Side-chain preferences of a minibinder against a bacterial PocR domain

A binder at this site on a bacterial PocR domain-containing protein had to meet two kinds of chemistry at once. The target's helices displayed aromatic rings among small polar groups, while a neighbouring strand and loops carried acidic side chains. Covering a ring removes nonpolar surface from water, which is generally favourable, but covering a carboxylate is costly unless something replaces the water it loses.

The target sequence was: MLLEPDLVSCYFFNSFIWLLTECNDKGAPMKLTDILSVEQWIELEKDIHKKSGLNPTVYDTHGVSITRTTTWPNRLCPEIKAIPKGQTFICSTAHQNIAGAAQRSRKPVVDSCDAGMLKIVVPIYINDTFVGAAGGCGLLLEGGEVESFYVSKTLGVDEEKITELAQSVPVLSAEKAWSVADFIKERLDFIVNDYLKKG

The starting design, an 81-residue minibinder, was: MTLLERLKRLLRRVERFKRILAQKANPDEPPIFNTDEIYYDEDDEDLYDLDNPDDQYMLHDKEMIRIIRAKIEEVEAELAQ

Backbone model:
């Protein structure tokens, strides 16, 4: 008789409080690699990019990419991420704000990063436990603008250079952006439901 | 949106993130959430350790707030002409 893995709840100490959370077979809090392998998460990222043109990412609960891969859709984002202040005060800041909103609503969020570019974040829940997010960034919504002043001051790079790099950012309609968010949500729902059936 | 509207929106976002960073002065918390209860005291720079990354974040946000406010004043002055 084969025993299916069981998803169990347990109490976990986090930031001075005990939380009831979902735990894996070893009694530790659930993580994304309990659900799929890193290689399988990379395949989801490839599908997101193919559908959208976004730089796709799967994030753990701390906002850290678990796949560590990038697919740059423009020449501006690599320049931002190459400078520590850009990574911290543009990319990480945007993720913390947008993923926080997604976590609170339990719904996809379509918003802009602090450089003005599209960022989609879809939260991942196992029952009531937040375990991470998937999404992407690096495009510009129709009607949007790159925040060249803010990027220039954050990076210490001439604003004319930022404006030039911004011309490389592809544009996406809001309708298409939401279609992509829905695509990600449907794929994550399938992944989570499939995992729960096995557990 | 106008440049002025975008600058004011950016200022609000930077001020909110500054509050999140100040909350981390207590033991490590996940970076995804917010609170309006944390404040930033612009006059207490002597309390910051420049080798501490969290203090570097606070000092950067203070400088960016100053820069954005100055840009807003510049744009408003230009529009009044």
């Amino acid at each position: 008789m084969l025993l299916e893995p069981d998803l169990v709840s347990c109490y976990f100490f986090n930031s001075f409080i005990w939380l009831l959370t979902e735990c894996n077979d070893k009694g530790a809090p659930m993580k994304l690699t309990d659900i799929l392998s890193v290689e399988q998460w990379i395949e989801l990222e490839k599908d997101i990019h193919k559908k959208s043109g976004l730089n796709p990412t799967v994030y753990d609960t701390h906002g850290v990419s678990i796949t560590r891969t990038t697919t740059w859709p423009n020449r501006l984002c690599p320049e931002i991420k190459a400078i520590p202040k850009g990574q911290t005060f543009i990319c990480s800041t945007a993720h913390q704000n947008i993923a926080g909103a997604a976590q609170r609503s339990r719904k996809p969020v379509v918003d802009s990063c602090d450089a003005g570019m599209l960022k989609i974040v879809v939260p991942i829940y196992i029952n009531d436990t937040f375990v991470g997010a998937a999404g992407g960034c690096g495009l510009l919504l129709e009607g949007g603008e790159v925040e060249s002043f803010y990027v220039s001051k954050t990076l210490g790079v001439d604003e004319e250079k930022i404006t030039e790099l911004a011309q490389s950012v592809p544009v996406l309609s809001a309708e298409k952006a939401w279609s992509v968010a829905d695509f990600i949500k449907e794929r994550l729902d399938f992944i989570v439901n499939d995992y729960l059936k096995k557990g | 949106m106008t440049l002025l509207e975008r600058l004011k929106r950016l200022l609000r976002r930077v001020e909110r993130f500054k509050r999140i960073l100040a909350q981390k002065a207590n033991p490590d918390e996940p970076p995804i959430f917010n609170t309006d209860e944390i404040y930033y005291d612009e006059d207490d720079e002597d309390l910051y350790d420049l080798d501490n990354p969290d203090d570097q974040y606070m000092l950067h946000d203070k400088e960016m707030i100053r820069i954005i406010r100055a840009k807003i004043e510049e744009v408003e002055a230009e529009l009044a002409q």

All structures here were predicted, and each change in binding was computed from those interfaces rather than measured.

In the starting model, R6, R9 and R13 on the binder's first helix formed salt bridges with the target's acidic residues, while L7 lay against target F149, and L10 and V14 against target Y150. On the binder's second helix, Y57 and H60 met target F89, and M64, I67, I68 and K71 covered the surface formed by target F149, Y150 and K153. Each round made one change to the working design, meaning the best binder up to that point.

Round 1 made the change P31H, which was predicted to compromise binding. The proline sat in a binder loop and only grazed target Q96, yet the histidine variant could not be placed reliably on the target. So slight a contact did not explain the loss, although proline's rigidity may have helped to shape the loop.

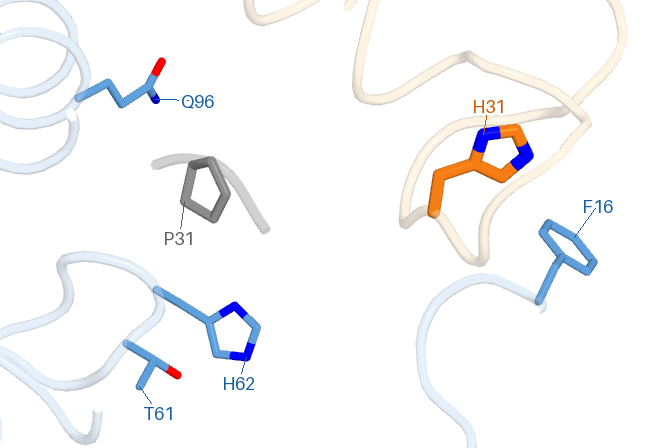
P31H laid onto the earlier pose, with the old side chain in gray, the new one in orange, and target F16, T61, H62 and Q96 in blue. Throughout, dashed lines are the polar contacts of just the one model drawn; some don't hold up in repeat predictions, and the text doesn't count them.

In round 2, the binder with M64K was computed to underperform the working design. The methionine, on the second helix, had rested against target Y150 and K153, and with lysine no dependable binding arrangement emerged. A positive charge was probably unwelcome in a packed position beside the target's own lysine.

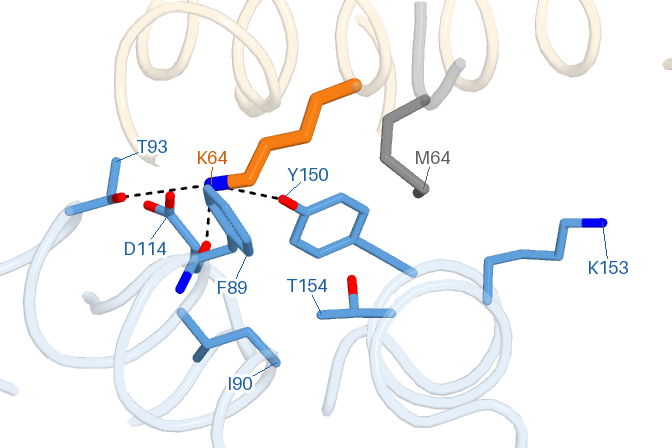
M64K among target F89, I90, T93, D114, Y150, K153 and T154.

With K71F, in round 3, predicted binding fell far below that of the working design. The lysine had lain against target F149 from the second helix. Pairing two aromatic rings there might have seemed attractive, but the model found no convincing placement for the variant.

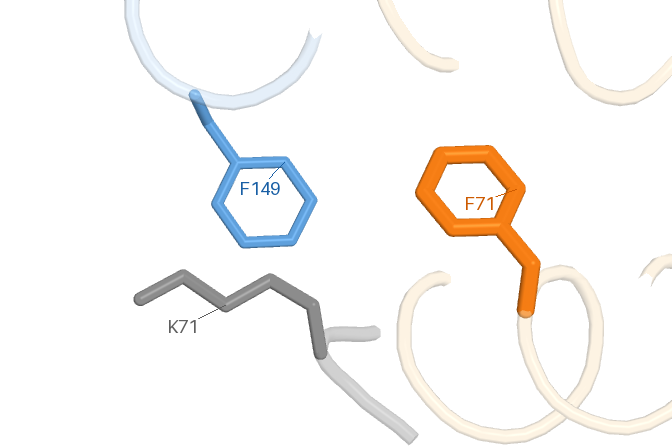
K71F laid onto the earlier pose, beside target F149.

Round 4 introduced K71L, and the target was expected to find this a far looser partner. Once more the lysine's contact with target F149 gave way to an uncertain complex. Since an aliphatic replacement fared as poorly as an aromatic one, hydrophobicity alone appeared insufficient at this position.

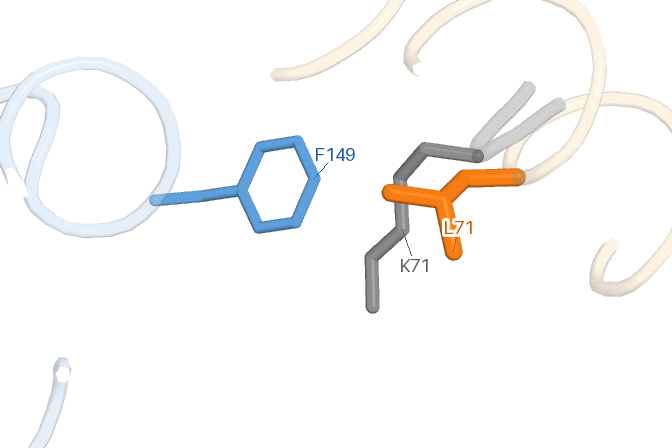
K71L beside target F149.

The change in round 5, I32L, left predicted binding essentially untouched. Neither side chain at this loop position kept a steady contact with the target. The binder shifted and its V14 lost contact with target Y150, at no evident cost, and isoleucine was retained.

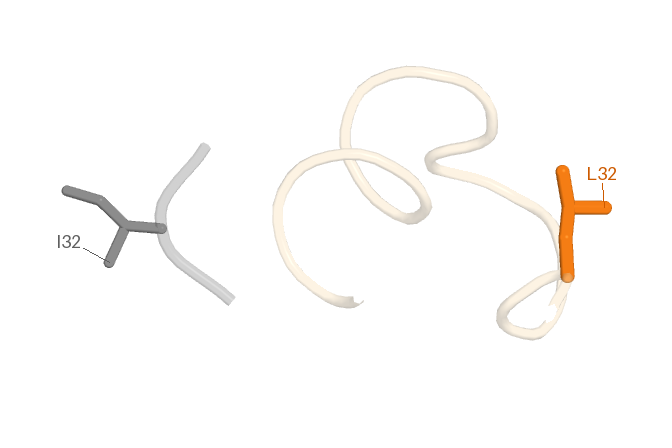
I32L, with the old binder laid onto the new pose and no target residue near enough to draw.

In round 6, the binder with I32N roughly matched the working design in modelled binding. Asparagine also made no lasting contact, although the pose moved and brought binder L10 against target D114. Tolerance of both a nonpolar and a polar replacement suggested that position 32 contributed little to the interface.

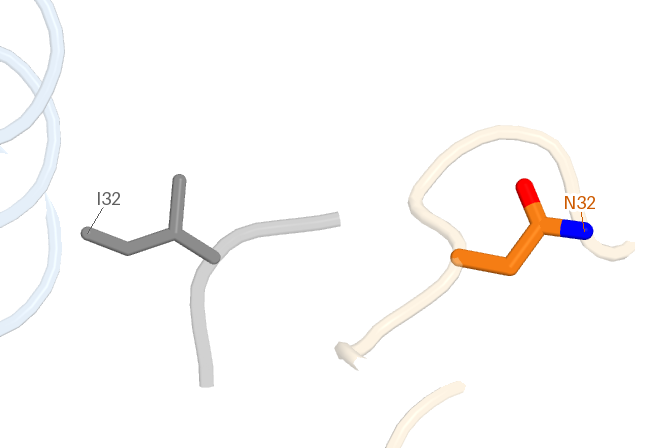
I32N, with the old binder laid onto the new pose and no target residue within drawing distance.

With R13Q, in round 7, the binder ranked below the working design in predicted affinity. From the first helix, the arginine had formed salt bridges with target D111 and D114 and a hydrogen bond to the backbone of target S112. The variant had no trustworthy pose, plausibly because the shorter, neutral glutamine could not sustain that network.

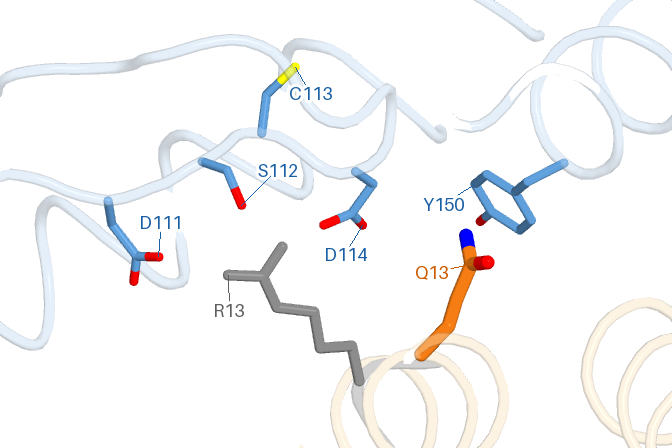
R13Q laid onto the earlier pose, with target D111, S112, C113, D114 and Y150.

Round 8 introduced L10V, which was predicted to give the target a largely unchanged partner. Valine, like leucine, reached target E147 and Y150 from the first helix, with some adjustment of the pose. The smaller side chain apparently sufficed, but it was not adopted.

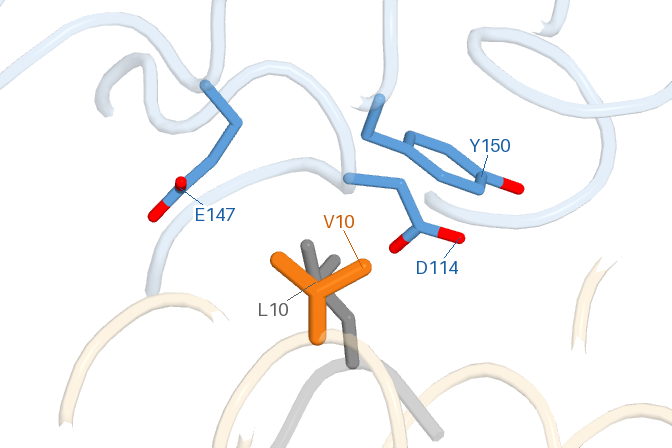
L10V with target D114, E147 and Y150.

R6N, in round 9, was expected to weaken binding. The arginine, early in the first helix, had lain along target E145 and E147 and formed salt bridges with both. With asparagine the binder's placement became uncertain, consistent with a need for length and positive charge opposite this acidic loop.

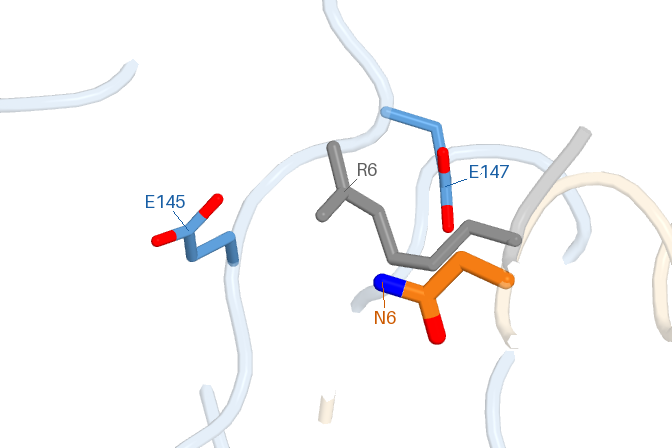
R6N with target E145 and E147.

In round 10, the binder with I68L was predicted to outbind the working design. Leucine kept this second-helix position against target Y150, but the pose shifted and the first helix gained contacts: binder L10 with target D114, binder F17 with target F89, and a hydrogen bond from binder R16 to target N97. Moving the side chain's branch point away from the backbone may have let the helices settle more favourably. I68L was carried forward.

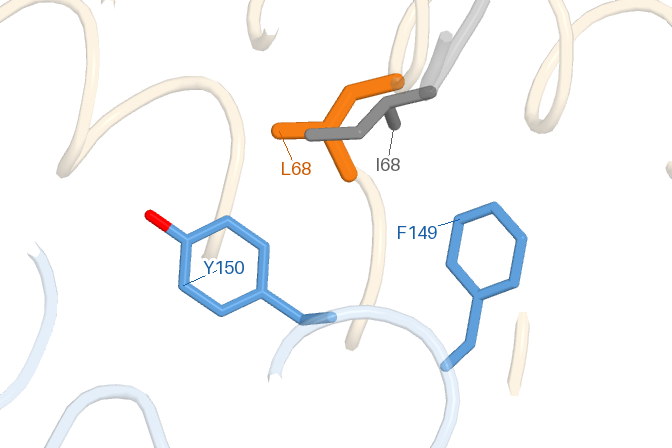
I68L with target F149 and Y150.

With F17R, in round 11, the binder rose above the new working design in computed binding. The phenylalanine, on the first helix, had touched target T88, F89 and T93. Arginine stayed against the latter two and added hydrogen bonds to target T93 and the backbone of target F89, suggesting that this partly polar patch suited a side chain able both to pack and to donate hydrogen bonds. Elsewhere, binder M64 reached target T154, while binder R6 lost its salt bridge to target E145. The change was kept.

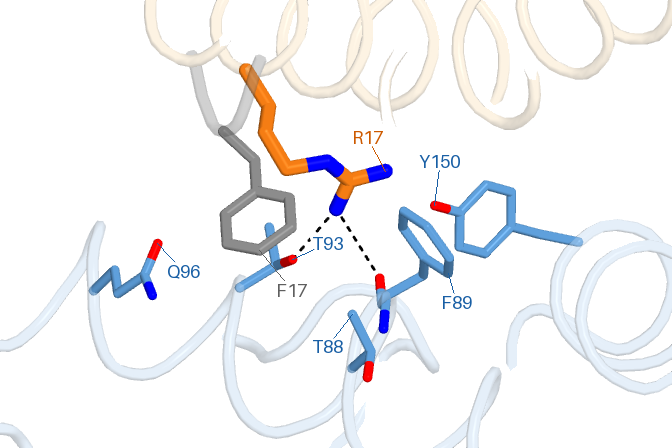
F17R with target T88, F89, T93, Q96 and Y150.

Round 12 introduced Y57W, and the target was expected to hold this partner about as tightly as before. Tryptophan covered target T88 and F89 from the second helix, as tyrosine had, while the hydrogen bond between binder R16 and target N97 disappeared. The larger ring brought no apparent benefit, and tyrosine stayed.

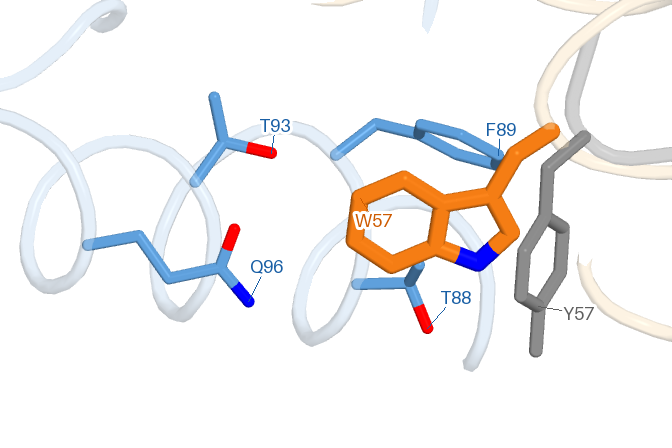
Y57W with target T88, F89, T93 and Q96.

R13A, in round 13, was predicted to compromise binding severely. Alanine retained none of the arginine's links to target D111, S112 and D114, the pose shifted, and binder R17 lost its hydrogen bond to target T93. Together with the glutamine result, this implied that R13 anchored the binder to the acidic patch.

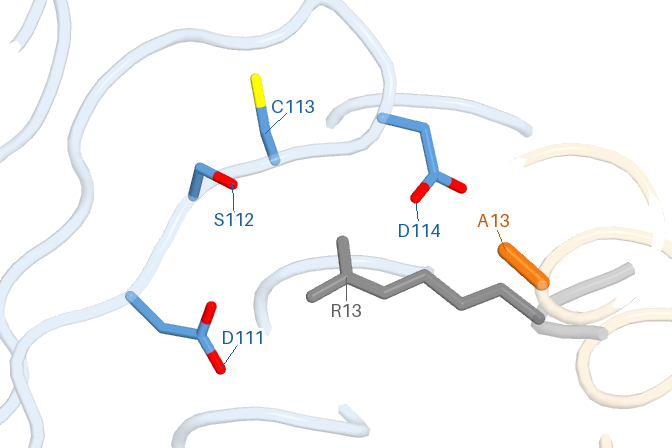
R13A with target D111, S112, C113 and D114.

Round 14 tried K71F again, now alongside I68L and F17R, and the variant greatly underperformed the working design in the prediction. This time phenylalanine was modelled against target F149, as lysine had been, and binder M64 lost contact with target T154. These modest differences did not account for so large a penalty.

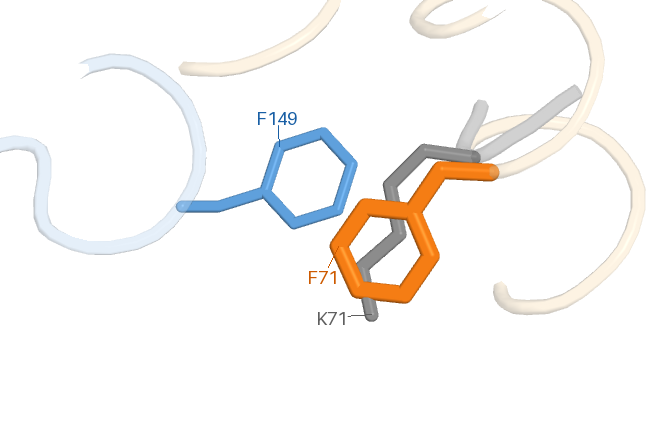
K71F next to target F149.

With R9S, in round 15, expected binding dropped far below that of the working design. By this stage the first-helix arginine was hydrogen bonded to target S112, rather than paired with target E147 as at the start. Serine formed a hydrogen bond to target E147, but with the binder in a different pose. The long, charged side chain may have helped to orient the helix over this acidic region.

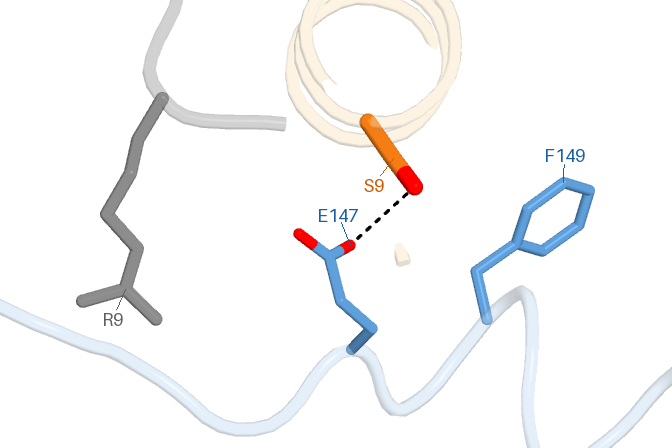
R9S, with the old binder laid onto the new pose, near target E147 and F149.

Round 16 introduced Y57Q, which was predicted to give the target a tighter partner. Whereas tyrosine had rested on target T88 and F89, glutamine lay against target F89 and T93 and hydrogen bonded to the latter. As the pose shifted, binder R17 gained a salt bridge with target D114, binder Q56 met target F89, and binder L68 met target F149. The hydrogen bonds from binder R9 and R16 to target S112 and N97 were lost, as was the contact of binder V14 with target Y150. A slimmer polar side chain seemed to permit a fit that neither ring had offered, and Y57Q entered the working design.

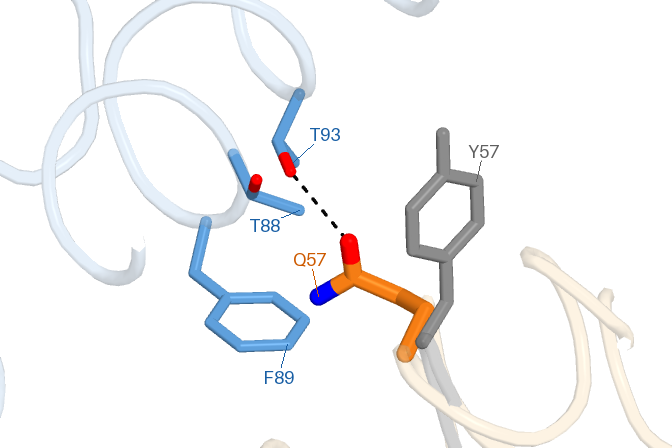
Y57Q, with the old binder laid onto the new pose, near target T88, F89 and T93.

K71W, in round 17, was computed to impair binding greatly. The lysine had still lain against target F149, whereas the tryptophan variant could not be positioned with any certainty. Every hydrophobic replacement tried here had fared badly, so lysine's charge or flexibility may have mattered in a way its contact did not reveal.

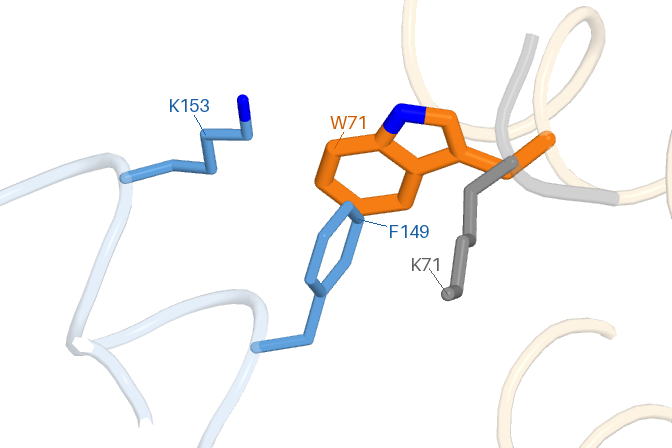
K71W with target F149 and K153.

In round 18, the binder with I67K approximately matched the working design in predicted binding. Lysine preserved the isoleucine's contacts from the second helix to target F149 and K153, presumably using its hydrocarbon stem while leaving its charge in water. The change was not retained.

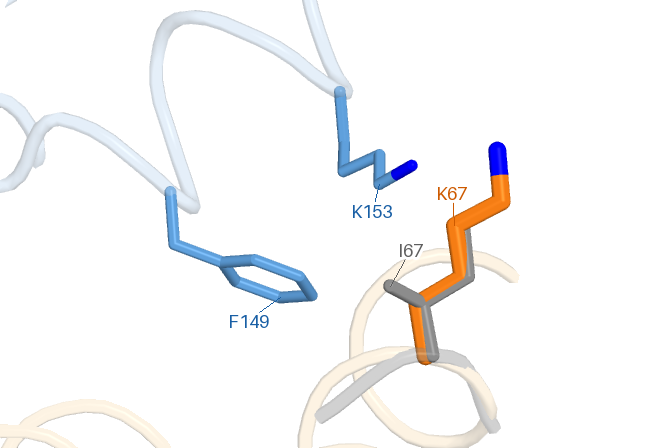
I67K with target F149 and K153.

The best design overall combined I68L, F17R and Y57Q. Its interface was modelled with confidence, and its predicted binding was far better than that of the starting design.

Its sequence was: MTLLERLKRLLRRVERRKRILAQKANPDEPPIFNTDEIYYDEDDEDLYDLDNPDDQQMLHDKEMIRILRAKIEEVEAELAQ

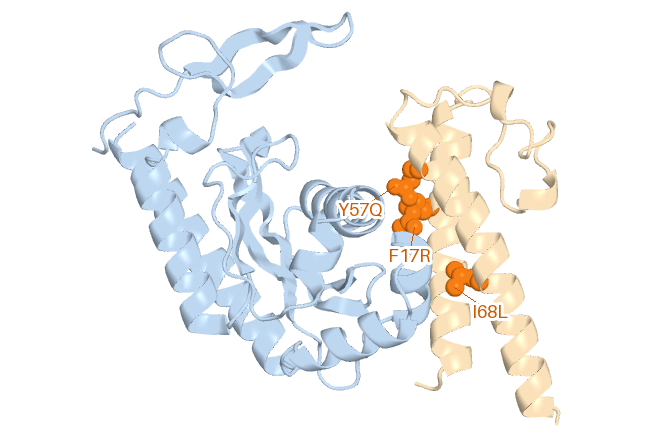
The whole final complex, with the target in pale blue, the binder in pale orange, and the side chains that differ from the start as orange spheres.

Taken together, the predictions favoured a binder that faced the target's acidic residues with arginines. Binder R6 paired with target E145 and E147, and binder R13 with target D111 and D114, while binder R17 spanned target T93 and D114. Arginine was also preferred to serine at binder position 9, although it held no steady contact in the final model. Over target F149 and Y150, the favoured surface was largely aliphatic, comprising binder L10, M64, I67 and L68 together with the lysine at 71. Around target F89 and T93, side chains that combined packing with hydrogen bonding, binder R17 and Q57, were preferred to aromatic ones. Binder Q56 and H60 completed the cover of target F89, with H60 also hydrogen bonded to target Y150.

The predictions tolerated the replacements tried at binder positions 10, 32 and 67. They argued against shorter, neutral residues at 6, 9 and 13, against histidine in place of the loop proline at 31, against lysine at 64, and most consistently against exchanging K71 for a hydrophobic side chain.